# Nanobody substitutions against the IS66 accessory protein TnpB

The starting design is a 120-residue nanobody (VHH) that the modeling cannot seat anywhere with confidence on its target, the IS66 family insertion sequence element accessory protein TnpB from Bacillota. All structures here are computed, and every effect on binding is a prediction drawn from them, not a measurement.

Target sequence (possibly a single domain of the protein): MLGDVSKAEHIYIAVGYTDMRKQIDGLAALVQTNFNLDPFSNSLFLFCGRNTRMMKALYWEGDGFVLLYKRLENGRFKWPRDEQEAREITWY

Starting design: QVKLQQSGGGLVQPGGSLRLSCAASESVFSIATMGWYRQAPGNQRELVATISRNGNTNYADSVKGRFTISRDNAKNTVYLQMNNLEPGDTAVYYCNLRYVSDSSSIENYWGQGTQVTVSS

A model of the two together, with the target as the first chain:
């Protein structure tokens, strides 16, 4: 069973780097405490590691979290590097 | 330990209104996402509405335009105003309090439920 992240009403990108050792609870804490956003909302939260080769997406499905992880074996993610905060984006 | 005291509910005719209340025993309410869920016999518990600590709301499609969730942080209380009730709204309604603790632990508390019955 795969999470359907296309149902998210909002997409947020965590600007800057995130410690990719964080899992569901740690990322939810980051959303709530550092970004002052609701980790239990109908929102998708995107995070990128310091080496820009790893990203994670956190999504609450009403009965639980889905944590998606993508690691690039070639190339790097292009990721915004302003102050540490969350920024709402559109898919396109 | 957070305790949730639910009140409201009961029997109402189709088209009627009810208001549910849920008071939390702790000030952690102010940082929590509050929610209402419901469970009809034979079904899974389903989301009705949530309200974030910042007041942002989310509703199930089946209740949009009829139900309104609100919160009063001074009273540690969340409300669900249910208007234009239909027989399909018959269920046990549960209050939910959810937050991330200082130790990065996800905490989740449920009220004991209140019956809402919509019948002619």
């Amino acid at each position: 069973m795969l999470g359907d992240v296309s149902k998210a009403e909002h997409i947020y990108i965590a600007v800057g780097y995130t410690d990719m050792r964080k899992q569901i609870d740690g990322l939810a804490a980051l959303v709530q405490t550092n970004f002052n956003l609701d980790p239990f909302s109908n929102s998708l939260f995107l995070f990128c590691g310091r080496n820009t080769r790893m990203m994670k997406a956190l999504y609450w499905e009403g009965d639980g979290f889905v944590l998606l992880y993508k690691r690039l074996e070639n190339g790097r993610f292009k990721w915004p590097r302003d102050e540490q905060e969350a920024r709402e984006i559109t898919w396109y | 330990q957070v305790k949730l005291q639910q009140s409201g509910g009961g029997l109402v005719q189709p088209g009627g209104s009810l208001r549910l209340s849920c008071a939390a025993s702790e000030s952690v309410f102010s940082i929590a996402t509050m929610g209402w869920y419901r469970q009809a016999p034979g079904n899974q518990r389903e989301l009705v509405a949530t309200i974030s600590r910042n007041g942002n709301t989310n509703y199930a499609d089946s209740v949009k335009g009829r139900f309104t969730i609100s919160r009063d942080n001074a009273k540690n209380t969340v409300y669900l105003q249910m208007n234009n009730l239909e027989p399909g709204d018959t269920a046990v309604y549960y209050c939910n309090l959810r937050y991330v603790s200082d130790s990065s632990s996800i905490e989740n508390y449920w009220g004991q439920g209140t019956q809402v019955t919509v019948s002619s």

Numbering runs sequentially along each chain, without an antibody scheme. Every substitution is in the binder, and each round modifies the running best and is compared with it.

## Round 1: lysine in place of Arg53

This CDR2 substitution is about level with the start by the score. Lys53 keeps the positive charge and forms a hydrogen bond to the target's Asn36, but the start offers no dependable contacts for comparison. The starting design remains the running best.

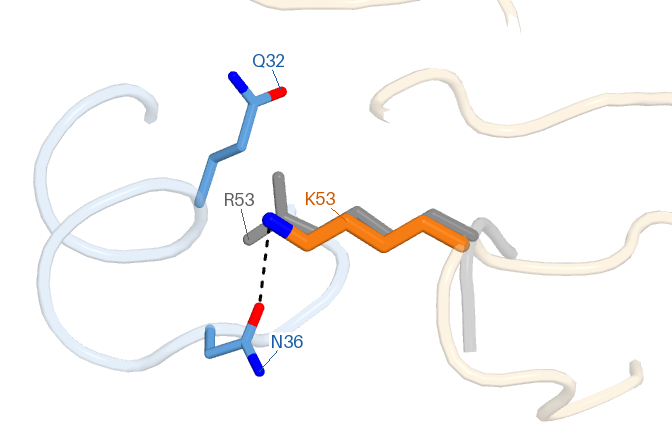
Lysine (orange) in place of Arg53 (gray), with the target's Gln32 and Asn36 (blue). Each close-up shows one of several predicted models, with close polar atoms joined by dashes; some don't hold up in repeat predictions, and the text doesn't count them.

## Round 2: tyrosine in place of Arg98, glycine in place of Ser104

Together, these CDR3 substitutions are predicted to bind worse. One trades a charge for an aromatic ring and the other frees the backbone. Neither design has a reliable placement, so contacts cannot explain the decline, and both substitutions are dropped.

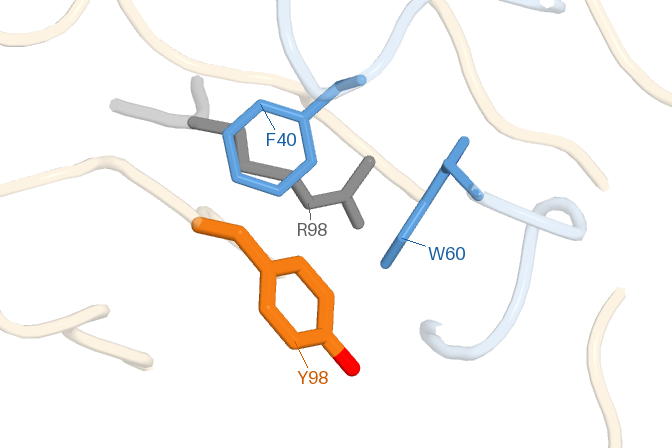
Tyrosine in place of Arg98, with the target's Phe40 and Trp60.

## Round 3: asparagine in place of Thr33, phenylalanine in place of Val100

This CDR1 and CDR3 pair is far superior by the score and becomes the running best. The binder now has a defined position, with Asn33 against the target's Phe40. Phe100 lies among the target's helical Asp25, Ala28 and Ala29, loop residues Pro39 and Phe40, and strand residue Phe65, and makes a backbone hydrogen bond with the target's Gln32. A ring plausibly suits this largely nonpolar patch, though the gain belongs to the pair.

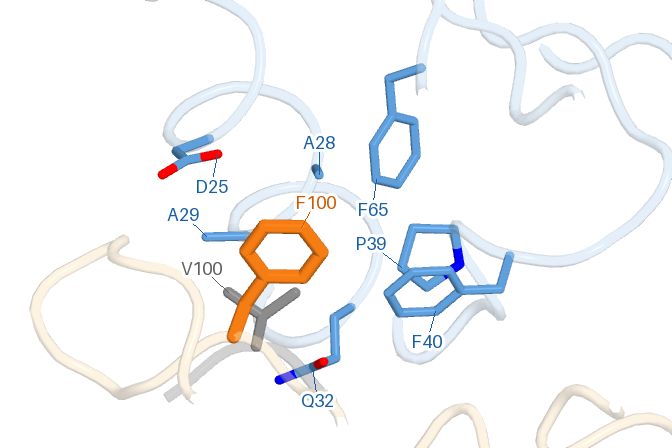
Phenylalanine in place of Val100, with the target's Asp25, Ala28, Ala29, Gln32, Pro39, Phe40 and Phe65.

## Round 4: tyrosine in place of Asn33, aspartate in place of Ser104

Predicted binding is far worse with these CDR1 and CDR3 substitutions, and neither is kept. Asn33 meets the target's Phe40, and Ser104 grazes its Asp25, Gly26 and Ala29, but the variant cannot be placed reliably. Tyrosine may crowd Phe40, or the new carboxylate may repel Asp25.

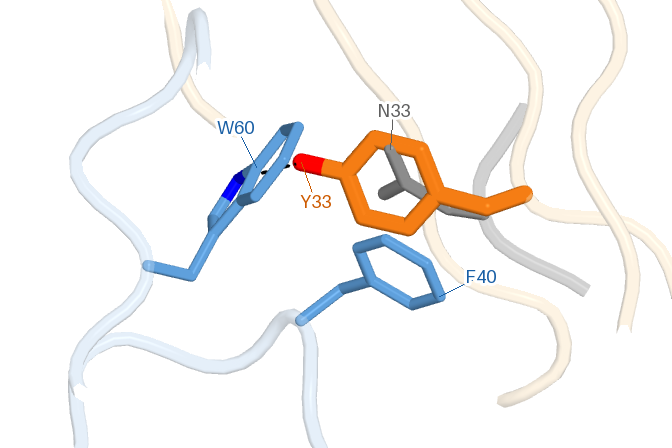
Tyrosine in place of Asn33, with the target's Phe40 and Trp60.

## Round 5: glutamine in place of Asn56

Lengthening this CDR2 side chain is inferior by the score, so asparagine stays. Both residues rest against the target's Ser41 and Asn42, but only Asn56 hydrogen-bonds to the backbone of the target's Phe40. The extra methylene probably carries the amide out of position.

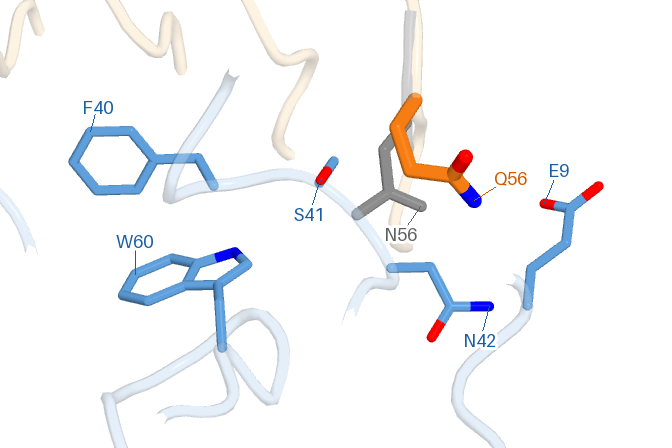
Glutamine in place of Asn56, with target residues including Phe40, Ser41 and Asn42.

## Round 6: lysine in place of Arg53, leucine in place of Phe100

The design with these CDR2 and CDR3 substitutions is predicted to bind far worse and is set aside. In the running best, Arg53 hydrogen-bonds to the target's Asn36 and has a backbone hydrogen bond with its Asp38, while Phe100 covers the nonpolar patch. The variant has no trustworthy placement. Lysine's neutral showing in round 1 casts some suspicion on leucine, but that was a different background.

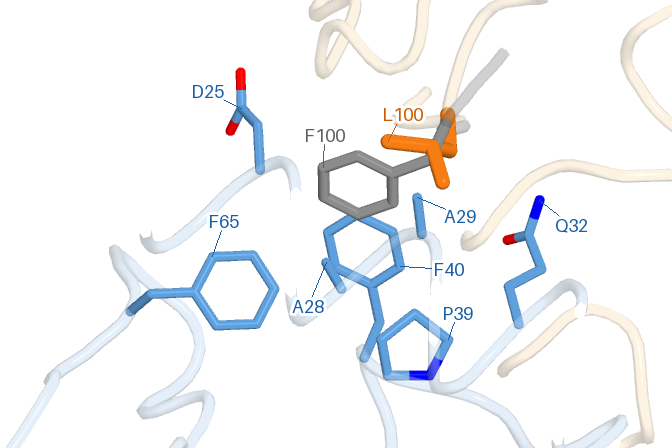
Leucine in place of Phe100, with target residues including Ala28, Pro39, Phe40 and Phe65.

## Round 7: serine in place of Asn54

This CDR2 substitution is predicted to bind better and joins the running best. Ser54 keeps asparagine's close contact and backbone hydrogen bond with the target's Asp38, and adds a further hydrogen bond to it. A short hydroxyl donor appears well matched to that carboxylate. Elsewhere, the binder's Phe100 settles against the target's Gln32.

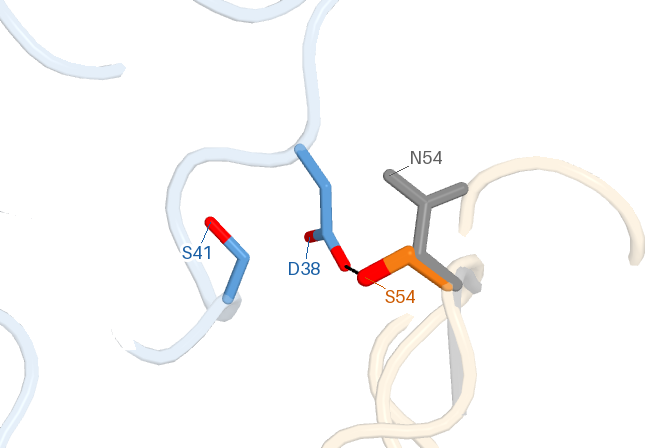
Serine in place of Asn54, with the target's Asp38 and Ser41.

## Round 8: leucine in place of Asn56, tyrosine in place of Phe100

By the score, this CDR2 and CDR3 combination is far inferior, and it is discarded. Leu56 cannot hydrogen-bond to the target's Phe40 backbone, and touches its Ser41 but no longer Asn42. Tyr100 retains most of the ring's contacts and gains a hydrogen bond to the target's Asp25. However, the binder's Ile106 leaves Asp25, and its Ile31 leaves the target's Gln32. The missing bond at 56 echoes round 5, though tyrosine may share the cost.

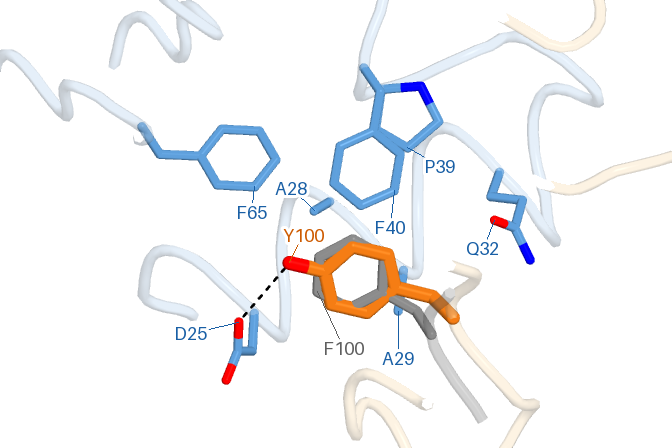
Tyrosine in place of Phe100, with target residues including Asp25, Gln32, Phe40 and Phe65.

## Round 9: aspartate in place of Ser52

On its own, this CDR2 substitution makes predicted binding far worse, so serine is retained. Ser52 hydrogen-bonds to the target's Asp38 and sits against its Phe40, whereas the variant finds no settled position. Aspartate likely fails by replacing a small donor with a larger, negative group beside another carboxylate.

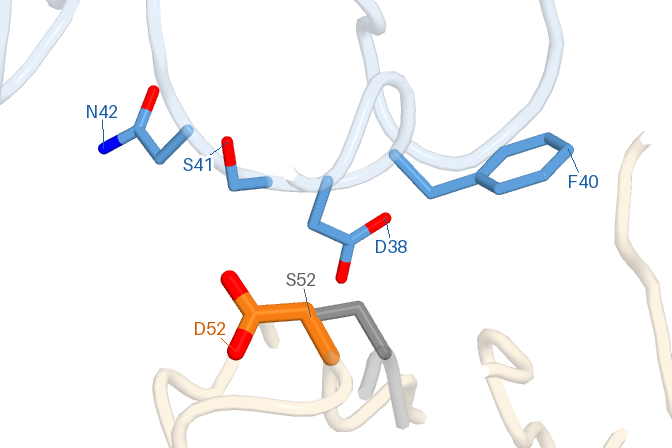
Aspartate in place of Ser52, with the target's Asp38, Phe40, Ser41 and Asn42.

## Round 10: threonine in place of Ser52, tyrosine in place of Ser105

These CDR2 and CDR3 substitutions prove far inferior by the score and go no further. The binder's placement again becomes uncertain. Threonine preserves the hydroxyl that bonds to the target's Asp38, but its methyl may not fit beside the target's Phe40. Alternatively, tyrosine may be too bulky where Ser105 only brushes the target's Asp25.

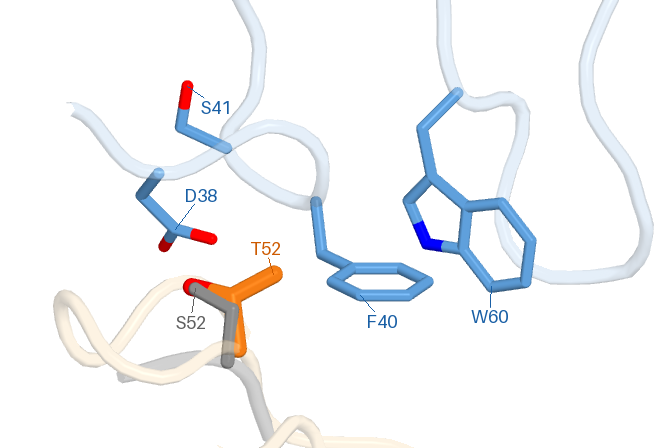
Threonine in place of Ser52, overlaid on the earlier design's pose, with the target's Asp38, Phe40, Ser41 and Trp60.

## Round 11: histidine in place of Asn56, asparagine in place of Phe100

This pairing across CDR2 and CDR3 is predicted to bind far worse, leaving the running best unchanged. No dependable binding position emerges. Histidine may be unable to copy Asn56's bond to the target's Phe40 backbone, and a small polar amide at 100 seems ill suited to the nonpolar patch.

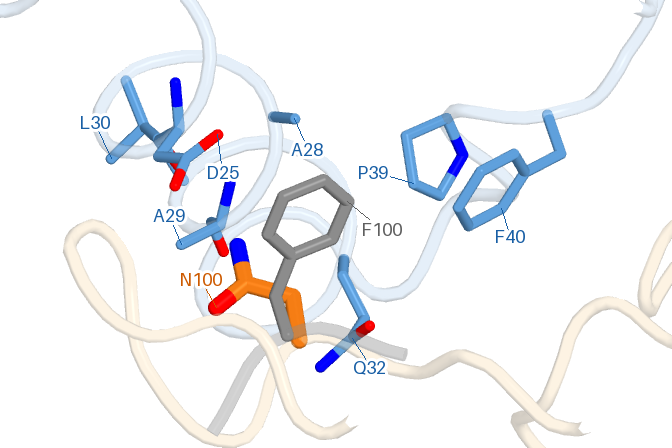
Asparagine in place of Phe100, overlaid on the earlier design's pose, with target residues including Ala28, Ala29, Pro39 and Phe40.

## Round 12: valine in place of Phe100, threonine in place of Ser105

The score is about the same with these CDR3 substitutions, and the running best stands. Val100 holds the target's Ala28, Ala29 and Gln32, backbone hydrogen bond included, but gives up Asp25, Pro39, Phe40 and Phe65. Thr105, like serine, only skims the target's Asp25.

The rest of the binder adjusts: Ile106 reaches the target's Phe65, and Asn33 and Arg98 reach its Trp60. Meanwhile Ile31 leaves Gln32, and Arg53 loses its hydrogen bonds to the target's Asn36 and Asp38. The new contacts may offset the losses, which suggests the ring is not indispensable.

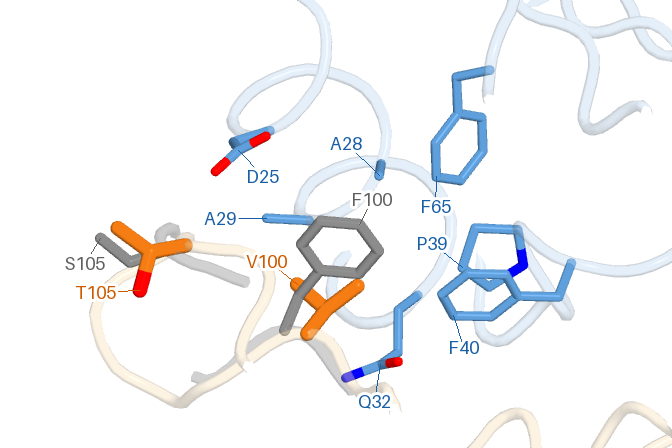
Valine in place of Phe100 and threonine in place of Ser105, with target residues including Asp25, Ala28, Ala29 and Gln32.

## Round 13: serine in place of Arg98, proline in place of Ser104

Superior by the score, this CDR3 pair becomes part of the running best. Ser98 only grazes the target's Phe40, which arginine lay against. Pro104 fits closely against the target's Asp25, Gly26 and Ala29, where serine made glancing contact. Proline may stiffen the loop and suit this helix face of small residues, although its effect is not separated from serine's.

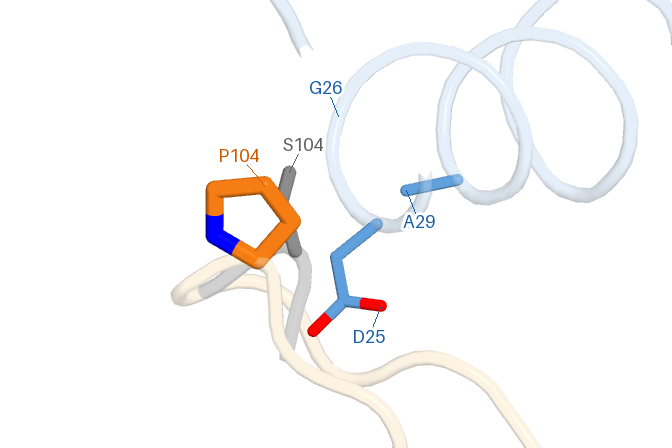
Proline in place of Ser104, with the target's Asp25, Gly26 and Ala29.

## Round 14: leucine in place of Phe100, methionine in place of Ile106

With both CDR3 substitutions, the binder is predicted to bind far worse, and neither carries forward. Leu100 stays on the target's helix but misses its Pro39, Phe40 and Phe65. Met106 reaches Phe40 and Phe65, yet lacks Ile106's backbone hydrogen bond with the target's Asp25. The binder's Ile31 and Pro104 also lose the target's Gln32 and Gly26, respectively, suggesting a less favorable seating on the helix.

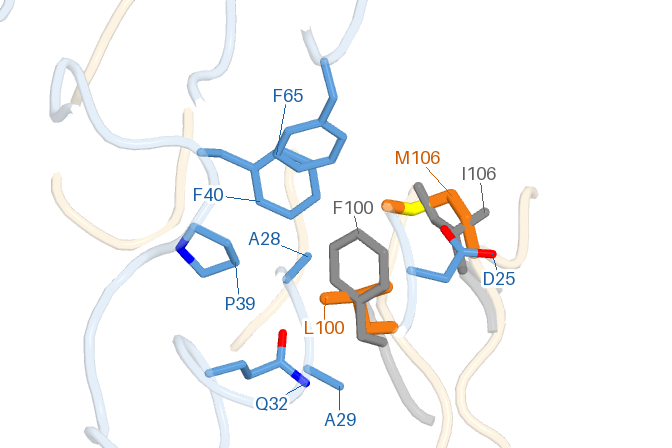
Leucine in place of Phe100 and methionine in place of Ile106, with target residues including Asp25, Pro39, Phe40 and Phe65.

## Round 15: valine in place of Thr50, arginine in place of Ile106

This CDR2 and CDR3 variant is far inferior by the score and is not adopted. Val50 sits closer than threonine to the target's Gly62, and the binder's Leu47 gains contact with the target's Asp63. Arg106 lies against the target's Phe40, without the backbone bond to its Asp25. Pro104 comes away from the target's Asp25 and Ala29, and Ile31 from its Gln32. Losses along the helix seem to outweigh the gains.

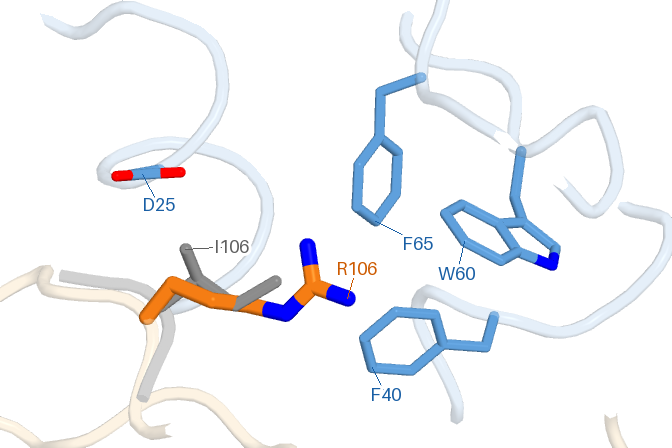
Arginine in place of Ile106, with the target's Asp25, Phe40, Trp60 and Phe65.

## Round 16: serine in place of Asn58, serine in place of Tyr99

Serines at these CDR2 and CDR3 positions are predicted to bind far worse, so both are dropped. Ser58 retains only a trace of asparagine's contact with the target's Gly62. Ser99 hydrogen-bonds to the target's Gln32, which tyrosine merely brushes, and Ile106 gains the target's Phe40. However, Ile31 loses Gln32, and Pro104 loses the target's Asp25 and Gly26. Tyr99 may help shape the loop despite its slight contact.

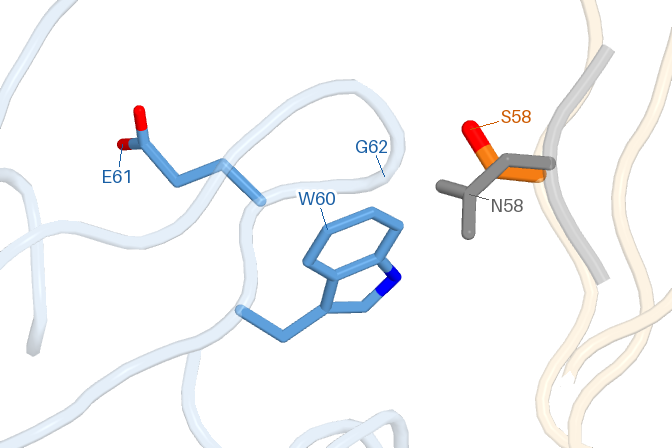
Serine in place of Asn58, with the target's Trp60, Glu61 and Gly62.

## Round 17: isoleucine in place of Phe100

Made alone, this CDR3 substitution is inferior by the score, and phenylalanine stays. Ile100 contacts the target's Ala28, Ala29, Gln32, Pro39 and Phe40 and keeps the backbone bond, but falls short of Asp25 and Phe65. The binder's Ile106 picks up Phe65, while Ile31 loses Gln32 and Pro104 loses the target's Gly26. Reduced reach probably matters, although the still smaller valine breaks even in round 12, with different neighbors and compensating contacts.

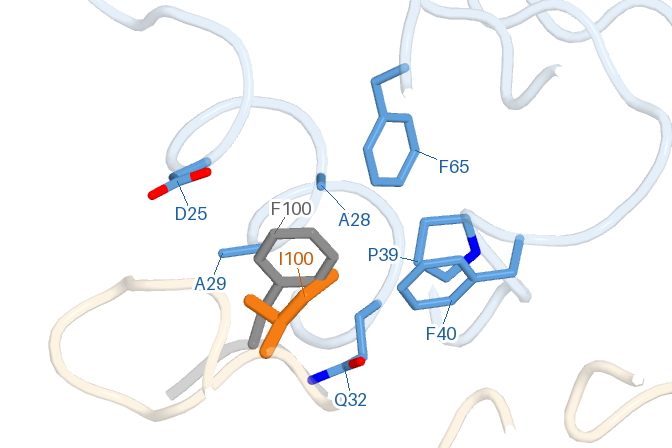
Isoleucine in place of Phe100, with target residues including Asp25, Pro39, Phe40 and Phe65.

## Round 18: threonine in place of Asn56, glutamine in place of Phe100

Predicted binding is far worse for this CDR2 and CDR3 pair, which is not kept. The modeling cannot position the variant with confidence. Threonine may not reach the target's Phe40 backbone as Asn56 does, and glutamine brings a polar group to the nonpolar patch; either could be responsible.

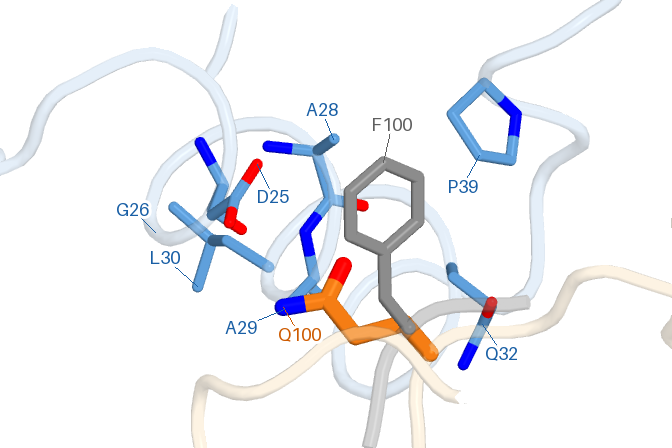
Glutamine in place of Phe100, overlaid on the earlier design's pose, with target residues including Asp25, Ala28, Ala29 and Pro39.

## The overall best design

The design from round 13 is the overall best, carrying the substitutions to Asn33, Ser54, Ser98, Phe100 and Pro104. It is predicted to bind far better than the start, with moderate confidence in the modeled interface.

Final sequence: QVKLQQSGGGLVQPGGSLRLSCAASESVFSIANMGWYRQAPGNQRELVATISRSGNTNYADSVKGRFTISRDNAKNTVYLQMNNLEPGDTAVYYCNLSYFSDSPSIENYWGQGTQVTVSS

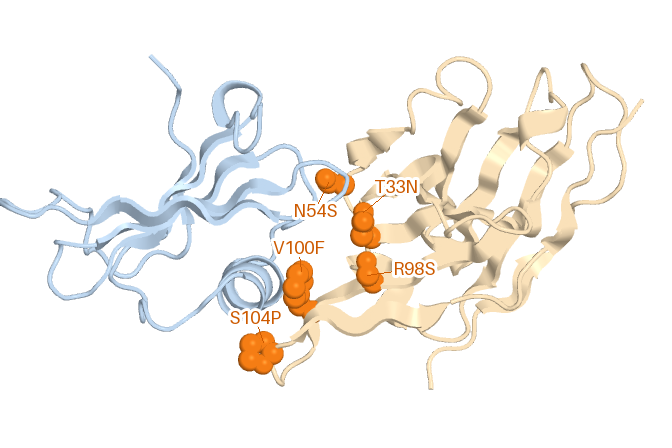
The whole final complex, with the target pale blue, the binder pale orange and the side chains that differ from the start as orange spheres.

## What this target wants from a binder

The predictions favor a CDR2 that meets the target's Asn36 to Asn42 loop with precisely sized polar groups. Ser52 and Ser54 supply small hydroxyls to the target's Asp38, Arg53 bonds to its Asn36, and Asn56 reaches its Phe40 backbone. Single substitutions support the choices at 52, 54 and 56, and argue against a negative charge at 52 or a longer amide at 56.

In CDR3, they favor a nonpolar residue at 100, preferably phenylalanine, spanning from the target's helix to its Pro39, Phe40 and Phe65. Pro104 against that helix and Ile106, with its backbone bond to the target's Asp25, complete the arrangement. Around the edges, the binder's Ile31, Asn33 and Asn58 meet the target's Gln32, Phe40 and Gly62, respectively.

Evidence from paired substitutions is less certain, but it disfavors polar amides or leucine at 100, a bulky ring at 33, an acid at 104 and long side chains at 106. New contacts elsewhere bring no predicted gain in any round where they come with Pro104 loosening from the target's helix.